Designing a nanobody against an XRE family transcriptional regulator

The target, a bacterial XRE family transcriptional regulator: MFGDYFKELRKSKDVTQKQIADAIGKSTMLISGIETGKNGPFTEADLESVSEVLSLSEVEKKQLFIEAAKAKGTLPIHLLDYVIKHDEVFCLLEILAQRKLEGTSLTEIVRYAKEIE

The starting nanobody, numbered sequentially along its chain: DVQLVESGGGLVQPGGSLRLSCAYSGSFSKNYIIDWYRQAPGKERELVAGIRYDENYPADSTNYADSVKGRFTISRDSAKNTVYLQMNSLKPEDTAVYYCNAFYVDGVVSYEYWGQGTQVTVSS

This is the structural model for those sequences.
């Protein structure tokens, strides 16, 4: 659940719901609702401000955007833009899904993609 | 961060055995790859053996370079945070620095770690 993930992330940075609410111009009730799952996750615009308040590393920020997008049933905008521009990526995803690759099989594919010259 | 420390290298006669250890500090993701590589002087680094842990498949998956099949065995002890390479029937051509490599994805980021290496010398 995005709410649980976000609550733990916020607490790990010693940041209050009020500090988040103030940074994005929203109520603490909205933040609480996001953390309990009563509200949907932050928009990407709000996530930019949230990332700044939490002083997230680039890795932590990428993960936060992914978790929010997953909760909405989609991809972060920059990844969605990348995917729709490349037929080869659609083909790859179709193959991965049809073969039901998971676990370390996907890890191997990630490593190969990172190592391609 | 994860640190990998190799040990167990040394000088051994042809036909002898050594057991290399790769101890790691920290924790990996739910799915990870541990590989042993080796590099002899003047040669490129080559894969020797690998072990894959997948939380959805309790049995580890292993693979070996053709040159070591039947002689080397890779295994994992998760309680000790250690991967082993049992090296039997050692040959002079097995002489190399052996490196432990860990690769995994955690969230949307990939991580790769190398140990410092341990020398194995097979000589009469």
């Amino acid at each position: 659940m995005f709410g649980d993930y976000f609550k733990e992330l916020r607490k790990s940075k010693d940041v209050t719901q009020k500090q988040i609410a103030d940074a994005i111009g929203k109520s603490t009730m909205l933040i609480s609702g996001i953390e309990t799952g009563k509200n949907g996750p932050f928009t990407e615009a709000d996530l930019e401000s949230v990332s700044e308040v939490l002083s997230l590393s680039e890795v932590e920020k990428k993960q936060l955007f992914i978790e929010a997008a997953k909760a909405k049933g989609t991809l972060p905008i920059h990844l969605l833009d990348y995917v729709i521009k490349h037929d080869e990526v659609f083909c790859l995803l179709e193959i991965l899904a049809q073969r039901k690759l998971e676990g370390t099989s996907l890890t191997e594919i990630v490593r190969y993609a990172k190592e391609i010259e | 961060d994860v640190q990998l420390v190799e040990s167990g290298g040394g000088l051994v006669q042809p036909g002898g055995s050594l057991r290399l250890s790769c101890a790691y500090s920290g924790s990996f993701s739910k799915n990870y790859i541990i590989d042993w590589y080796r590099q002899a002087p003047g040669k490129e680094r080559e894969l020797v053996a690998g072990i894959r842990y997948d939380e959805n498949y309790p049995a580890d998956s292993t693979n070996y370079a053709d040159s070591v099949k039947g002689r080397f065995t890779i295994s994992r002890d998760s309680a000790k945070n250690t991967v082993y390479l049992q090296m039997n029937s050692l040959k002079p051509e097995d002489t190399a620095v052996y490196y432990c490599n860990a690769f995994y994805v955690d969230g949307v980021v990939s991580y790769e770690y190398w140990g410092q290496g341990t020398q194995v010398t097979v000589s009469s």

All structures and binding outcomes here are computed predictions, untested by experiment.

Round 1. Problem: Does Y53→K, in the binder's CDR2, do anything to predicted binding at all? Solution: Yes, it strengthens it. Tyrosine and lysine both merely graze target T104, so the gain may be indirect. Nearby, binder D54 now rests against T104 and adds a hydrogen bond to it, while binder N56 meets target E102 and binder Y57 loses its hydrogen bond there. This variant becomes the parent sequence.

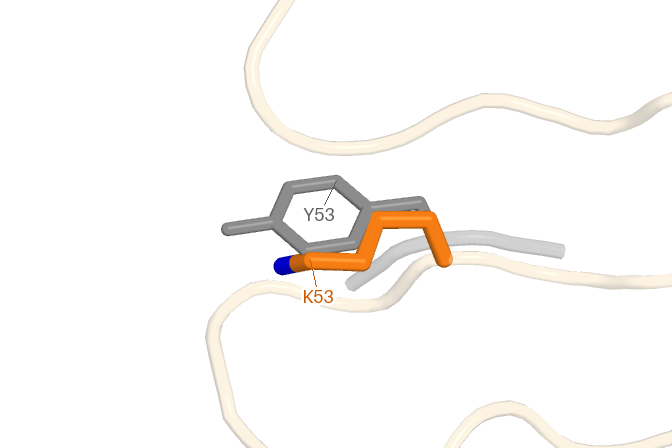
Y53→K, with the old side chain gray and the new one orange; target residues, blue in these close-ups, are too distant to appear here. Dashes in these pictures mark polar contacts in a single prediction; a bond that most other predictions lack is treated as absent in the text.

Round 2. Problem: Evaluate I33→L in CDR1 with D106→S, V108→Y and S110→A in CDR3: better binder, worse binder, or equivalent? Solution: A better binder, by prediction. L33 keeps isoleucine's contacts with target T107, E108 and R111 and adds T104. The longer Y108 gives up target K62 and a backbone hydrogen bond to Q63, but lies along helical Q63, I66, E67 and K70, hydrogen bonding to the last two. A110 trades a hydrogen bond to target K114 for packing, and position 106 stays clear of the target. The credit cannot be divided, and all four mutations enter the parent sequence.

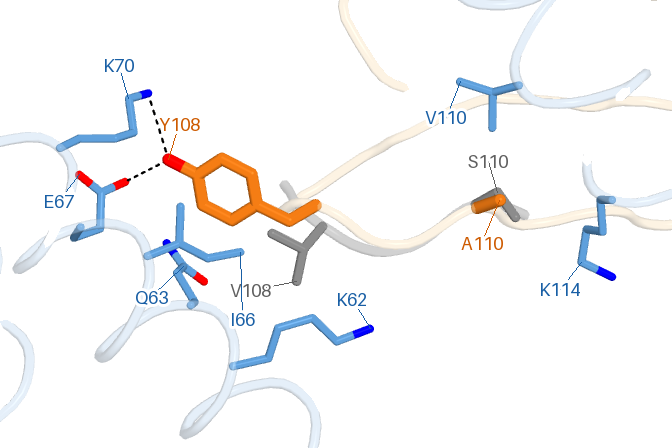
V108→Y and S110→A, with target K62, Q63, I66, E67, K70, V110 and K114.

Round 3. Problem: Would Y104→T and Y108→N, both in CDR3, make the binder better? Solution: Probably not; it looks worse. Binder position 104 only skims target T107 either way. N108 touches target K62 and I66 and bonds to Q63 through its backbone, but no longer reaches E67 or K70. That shorter reach is a plausible cause, though the mutations are not separated. The parent sequence stays.

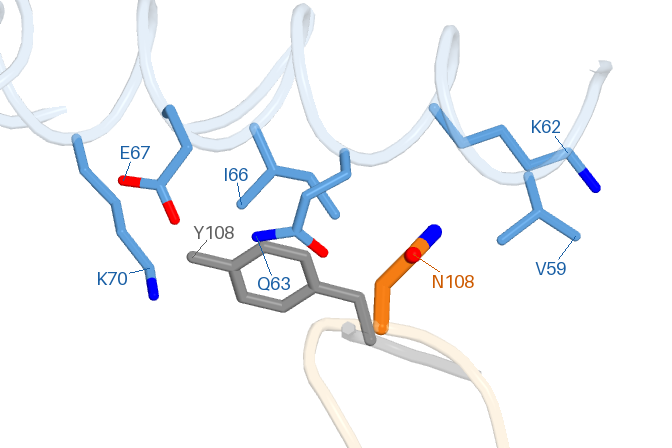
Y108→N, with target V59, K62, Q63, I66, E67 and K70.

Round 4. Problem: Could V105→A, in CDR3, weaken the interaction with the target? Solution: Yes, it likely weakens it. Valine makes a hydrophobic contact with target V110, which alanine's lone methyl group does not maintain. Binder A110 also comes away from target K114, suggesting that V105 helps seat this part of the loop. Valine is kept.

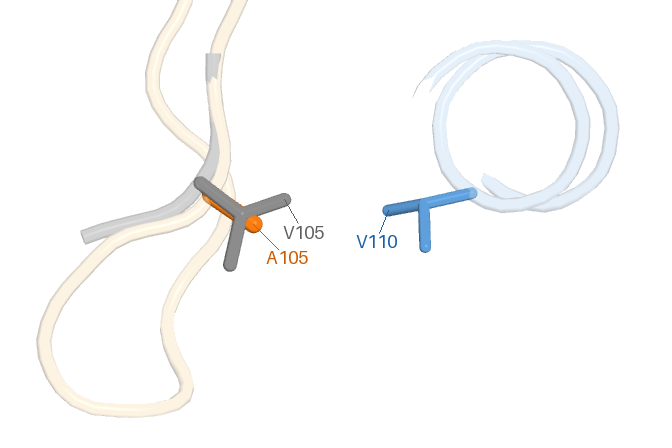
V105→A, with target V110.

Round 5. Problem: Is the variant with L33→A, R52→A, K53→Y and Y108→V, spanning all three CDRs, predicted to bind more strongly? Solution: No, it appears to bind far more weakly. A33 only brushes target E108 and R111, A52 loses arginine's salt bridge to E108, and V108 falls short of target E67 and K70. Position 53 remains peripheral, but binder N56 leaves target E102. With so much removed together, no single loss can be blamed. The variant is dropped.

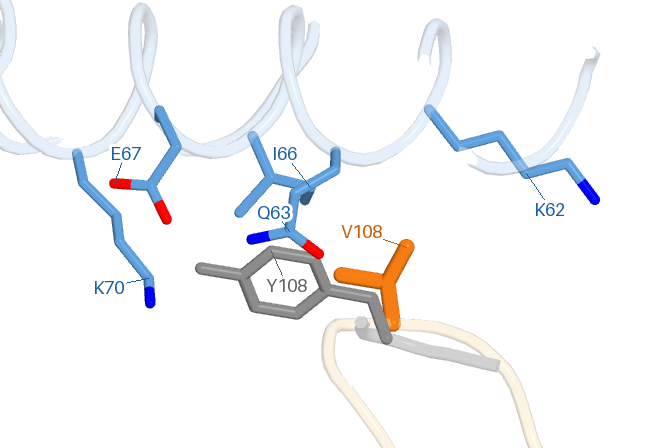
Y108→V, with target K62, Q63, I66, E67 and K70.

Round 6. Problem: Is predicted binding worse or better with N56→H in CDR2? Solution: Neither; it is essentially unchanged. Histidine sits against E102, in a target loop, much as asparagine does, so this spot seems to accept either polar side chain. The parent sequence keeps N56.

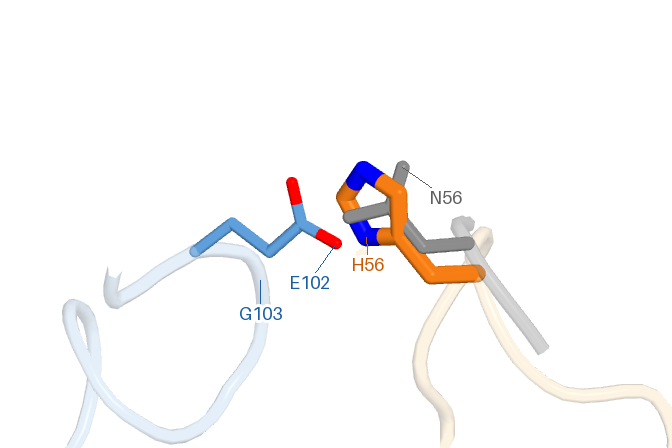
N56→H, with target E102 and G103.

Round 7. Problem: Do L33→N, D54→S, N56→R and N101→D, across the three CDRs, do anything to predicted binding? Solution: Yes, they weaken it greatly. N33 hydrogen bonds to target E108 and the T104 backbone, and binder D101 and E112 gain salt bridges to target R111. However, N33 lacks leucine's contact with R111, S54 lets go of target G103 and T104, R56 leaves E102, and binder V109 leaves target V59. The new polar bonds apparently cannot repay the lost fit, and the parent sequence stands.

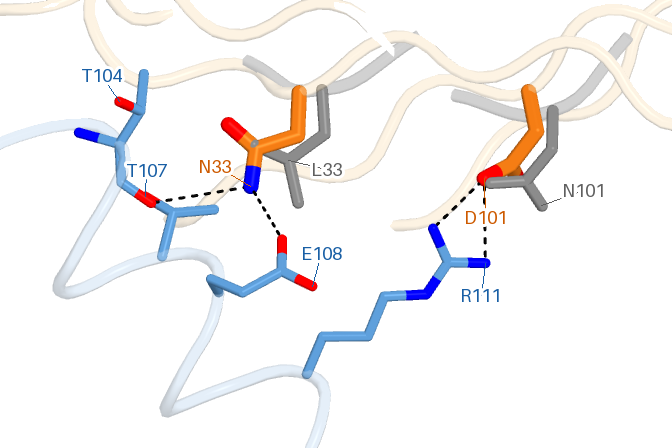
L33→N and N101→D, with target T104, T107, E108 and R111.

Round 8. Problem: Evaluate L33→F in CDR1 with K53→Q in CDR2: better, worse, or equivalent? Solution: A much worse binder, as modelled. F33 touches the same target residues as leucine, and Q53 is as marginal as lysine. Only the contact between binder R52 and target T104 disappears, which hardly explains so large a drop. Neither mutation is kept.

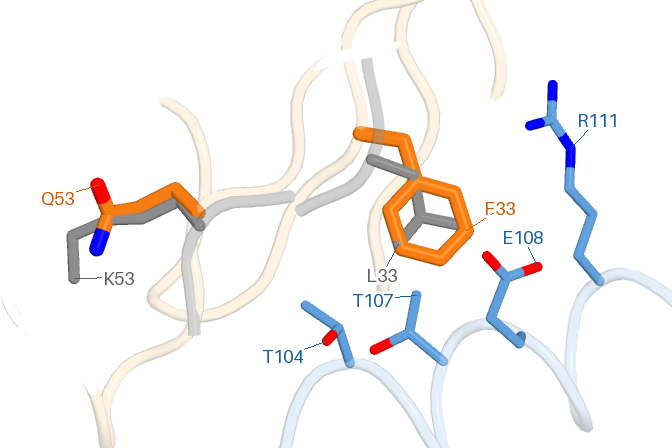
L33→F and K53→Q, with target T104, T107, E108 and R111.

Round 9. Problem: Would F103→E, in CDR3, make the binder better? Solution: Probably not; it looks far worse. Phenylalanine covers T107, V110, R111 and K114 along a target helix. Glutamate forms salt bridges with R111 and K114, and binder E112 gains one with K114, but the T107 and V110 contacts vanish and the new charge lies near target E115. Despite its positive residues, this patch seems to prefer a broad nonpolar cover. F103 stays.

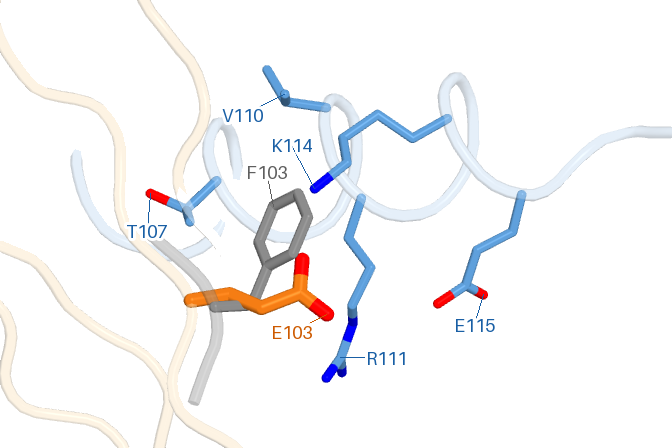
F103→E, with target T107, V110, R111, K114 and E115.

Round 10. Problem: Could N31→Y in CDR1, with Y104→F, S106→E and Y108→I in CDR3, weaken the interaction? Solution: Yes, it likely weakens it severely. Y31 adds target T104 to its contact with G103, while F104 and E106 contribute little directly. I108 lies against target V59, K62 and I66, without tyrosine's bonds to E67 and K70. The whole binder shifts, and its D54 loses packing and a hydrogen bond around target T104. The cause cannot be assigned, and the parent sequence remains.

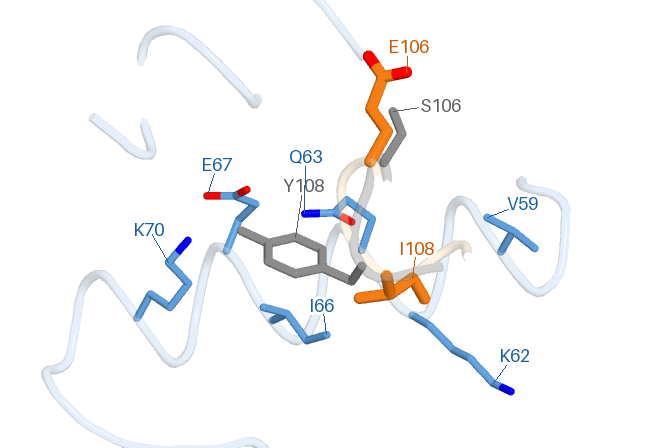
Y108→I and S106→E, with target V59, K62, Q63, I66, E67 and K70.

Round 11. Problem: Is the variant with L33→A, R52→A, Y104→F and Y108→V predicted to bind more strongly? Solution: No, it appears to bind much more weakly. As in round 5, the smaller side chains give up most of leucine's packing, the salt bridge to target E108 and the bonds to target E67 and K70. F104 remains at the fringe. Since K53 is retained here, the earlier drop probably did not depend on reverting it. This variant is discarded too.

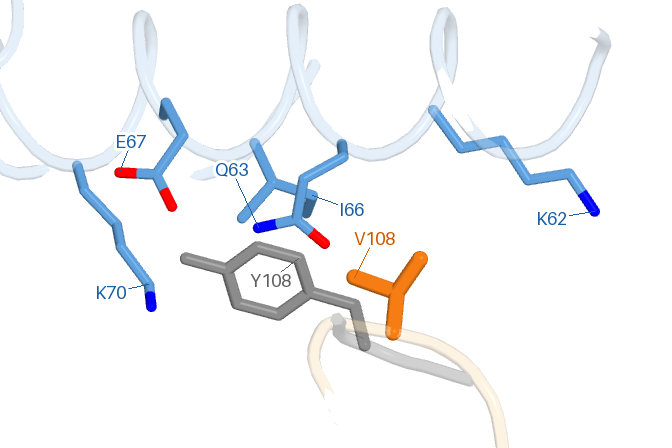
Y108→V, with target K62, Q63, I66, E67 and K70.

Round 12. Problem: Is predicted binding worse or better with L33→F, R52→E, F103→I and Y108→D? Solution: Far worse. The complex cannot be modelled reliably, so the new contacts are unknown. If the old arrangement held, E52 would face target E108 and D108 would lie near target E67, inviting repulsion, while I103 would offer less surface than phenylalanine. These are only possibilities. The parent sequence is unchanged.

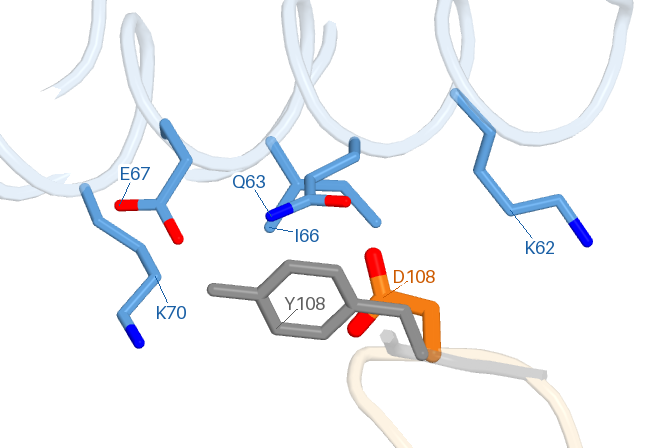
Y108→D laid onto the parent's pose, with target K62, Q63, I66, E67 and K70.

Round 13. Problem: Do Y32→K and L33→P in CDR1, D54→N in CDR2 and Y104→F in CDR3 affect predicted binding at all? Solution: Yes, they weaken it sharply. K32, P33 and N54 all lack stable contact with the target, and F104 stays marginal. Binder N31 and N56 also release target G103 and E102, although binder E112 gains a salt bridge to target R111. Proline may distort CDR1, but its effect is not isolated. Nothing is carried forward.

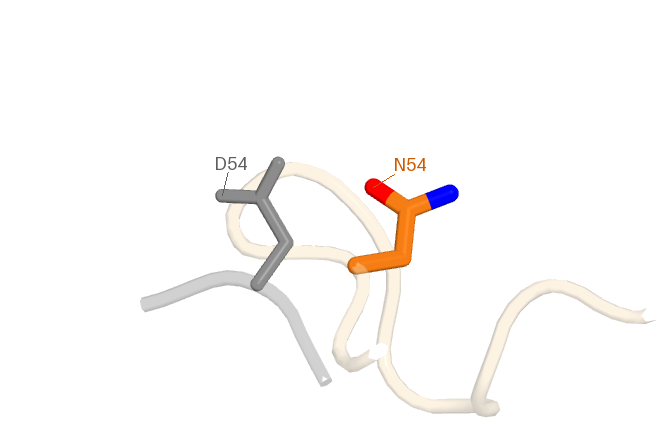
D54→N, with the old binder laid onto the new pose and no target residue near enough to draw.

Round 14. Problem: Evaluate D35→H in CDR1 with V105→W in CDR3: better, worse, or equivalent? Solution: A far worse binder, by prediction, with no trustworthy placement on the target. Histidine removes the negative charge that pairs with target R111, and tryptophan may be too bulky where valine meets target V110. Either could be responsible. The parent sequence keeps D35 and V105.

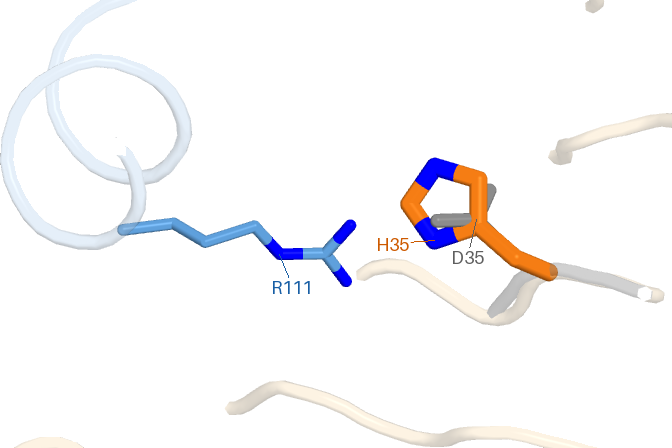
D35→H laid onto the parent's pose, with target R111.

Round 15. Problem: Would E112→D, in CDR3, make the binder better? Solution: Probably not; it looks unchanged. Aspartate is shorter but still places a negative charge near target E115, so any repulsion presumably persists. E112 is retained.

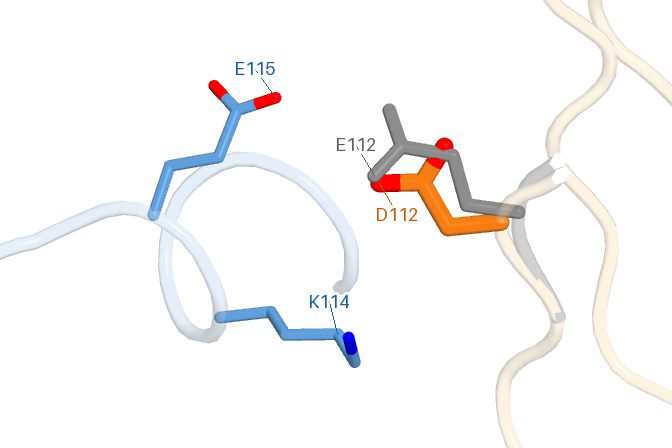
E112→D, with target K114 and E115.

Round 16. Problem: Could L33→F alone, in CDR1, weaken the interaction? Solution: Yes, it likely weakens it greatly. The ring still meets target T104, T107, E108 and R111, but binder R52 loses target T104, binder Y108 its hydrogen bond to target E67, and binder V109 its contact with target V59. The extra bulk may unsettle the wider fit, and this mutation could account for round 8 by itself. Leucine stays.

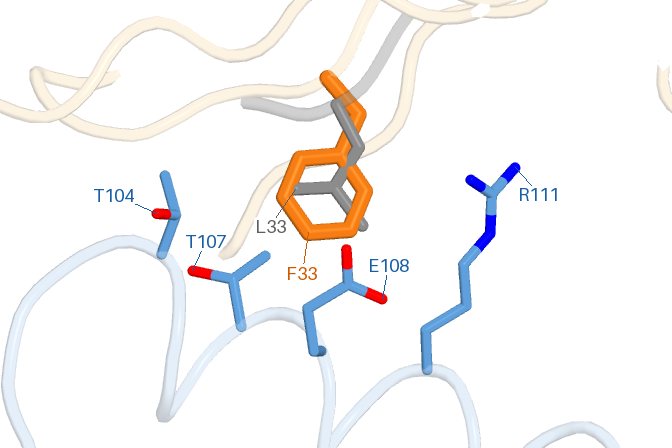
L33→F, with target T104, T107, E108 and R111.

Round 17. Problem: Is the variant with Y32→H in CDR1 and G107→A in CDR3 predicted to bind more strongly? Solution: Yes, it appears to. Before and after, binder position 32 just grazes target T104 and position 107 just grazes target Q63, so these contacts do not explain the gain. Alanine might stiffen the loop beside binder Y108, but neither mutation is tested alone. Both join the parent sequence.

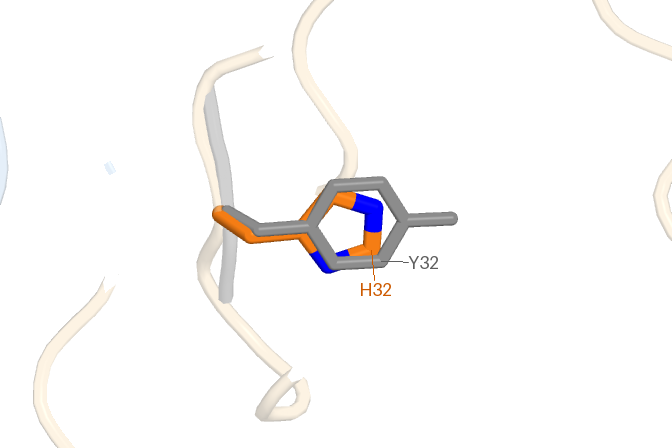
Y32→H, with no target residue near enough to draw.

Round 18. Problem: Is predicted binding worse or better with Y108→I in CDR3? Solution: Much worse. Isoleucine touches target K62 and I66 but loses tyrosine's contacts with Q63, E67 and K70. Binder A107 settles against Q63, yet in CDR2, D54 loses its hydrogen bonds to target T104 and E55 nears the like-charged target E102. Tyrosine's length and hydroxyl group therefore seem to steady the whole interface. The parent sequence stands.

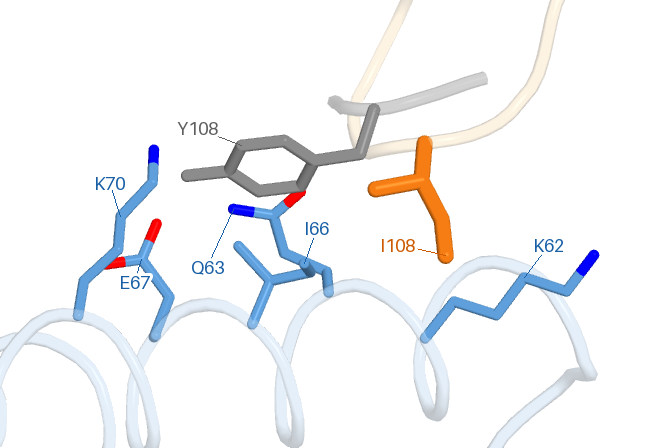
Y108→I, with target K62, Q63, I66, E67 and K70.

The best design overall comes from round 17 and carries Y32→H, I33→L, Y53→K, D106→S, G107→A, V108→Y and S110→A. Its interface is modelled with confidence, and it is predicted to bind far better than the start.

Its sequence: DVQLVESGGGLVQPGGSLRLSCAYSGSFSKNHLIDWYRQAPGKERELVAGIRKDENYPADSTNYADSVKGRFTISRDSAKNTVYLQMNSLKPEDTAVYYCNAFYVSAYVAYEYWGQGTQVTVSS

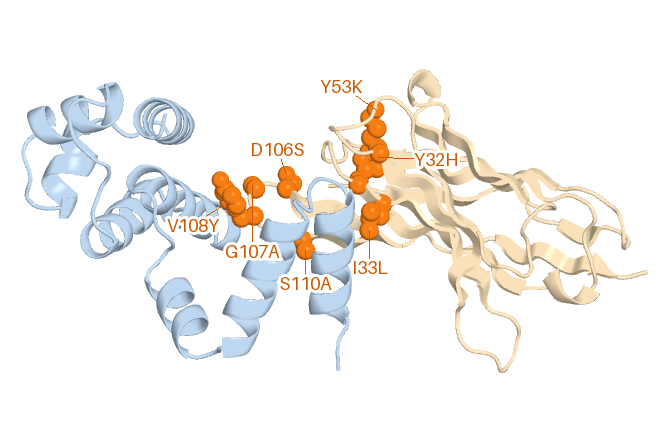
The final complex, with the target pale blue, the binder pale orange and side chains that differ from the start as orange spheres.

What, then, does this target want? On its helix from T104 to E115, the predictions favor nonpolar side chains of the proper size: binder L33 against T104, T107, E108 and R111, aromatic F103 across T107, V110, R111 and K114, and V105 beside V110. The favored designs also keep opposite charges there, with binder D35 pairing with target R111 and binder R52 with target E108, though neither is tested alone.

On either side, the predictions favor hydrogen bonding. Binder D54 holds target G103 and T104, and asparagine or histidine at binder position 56 meets target E102. On the other helix, binder Y108 combines a broad ring with bonds to target E67 and K70.

The predictions disfavor enlarging binder L33 to phenylalanine, trimming V105 to alanine, replacing Y108 with a shorter side chain, and trading the ring of F103 for a negative charge, even when that brings new salt bridges.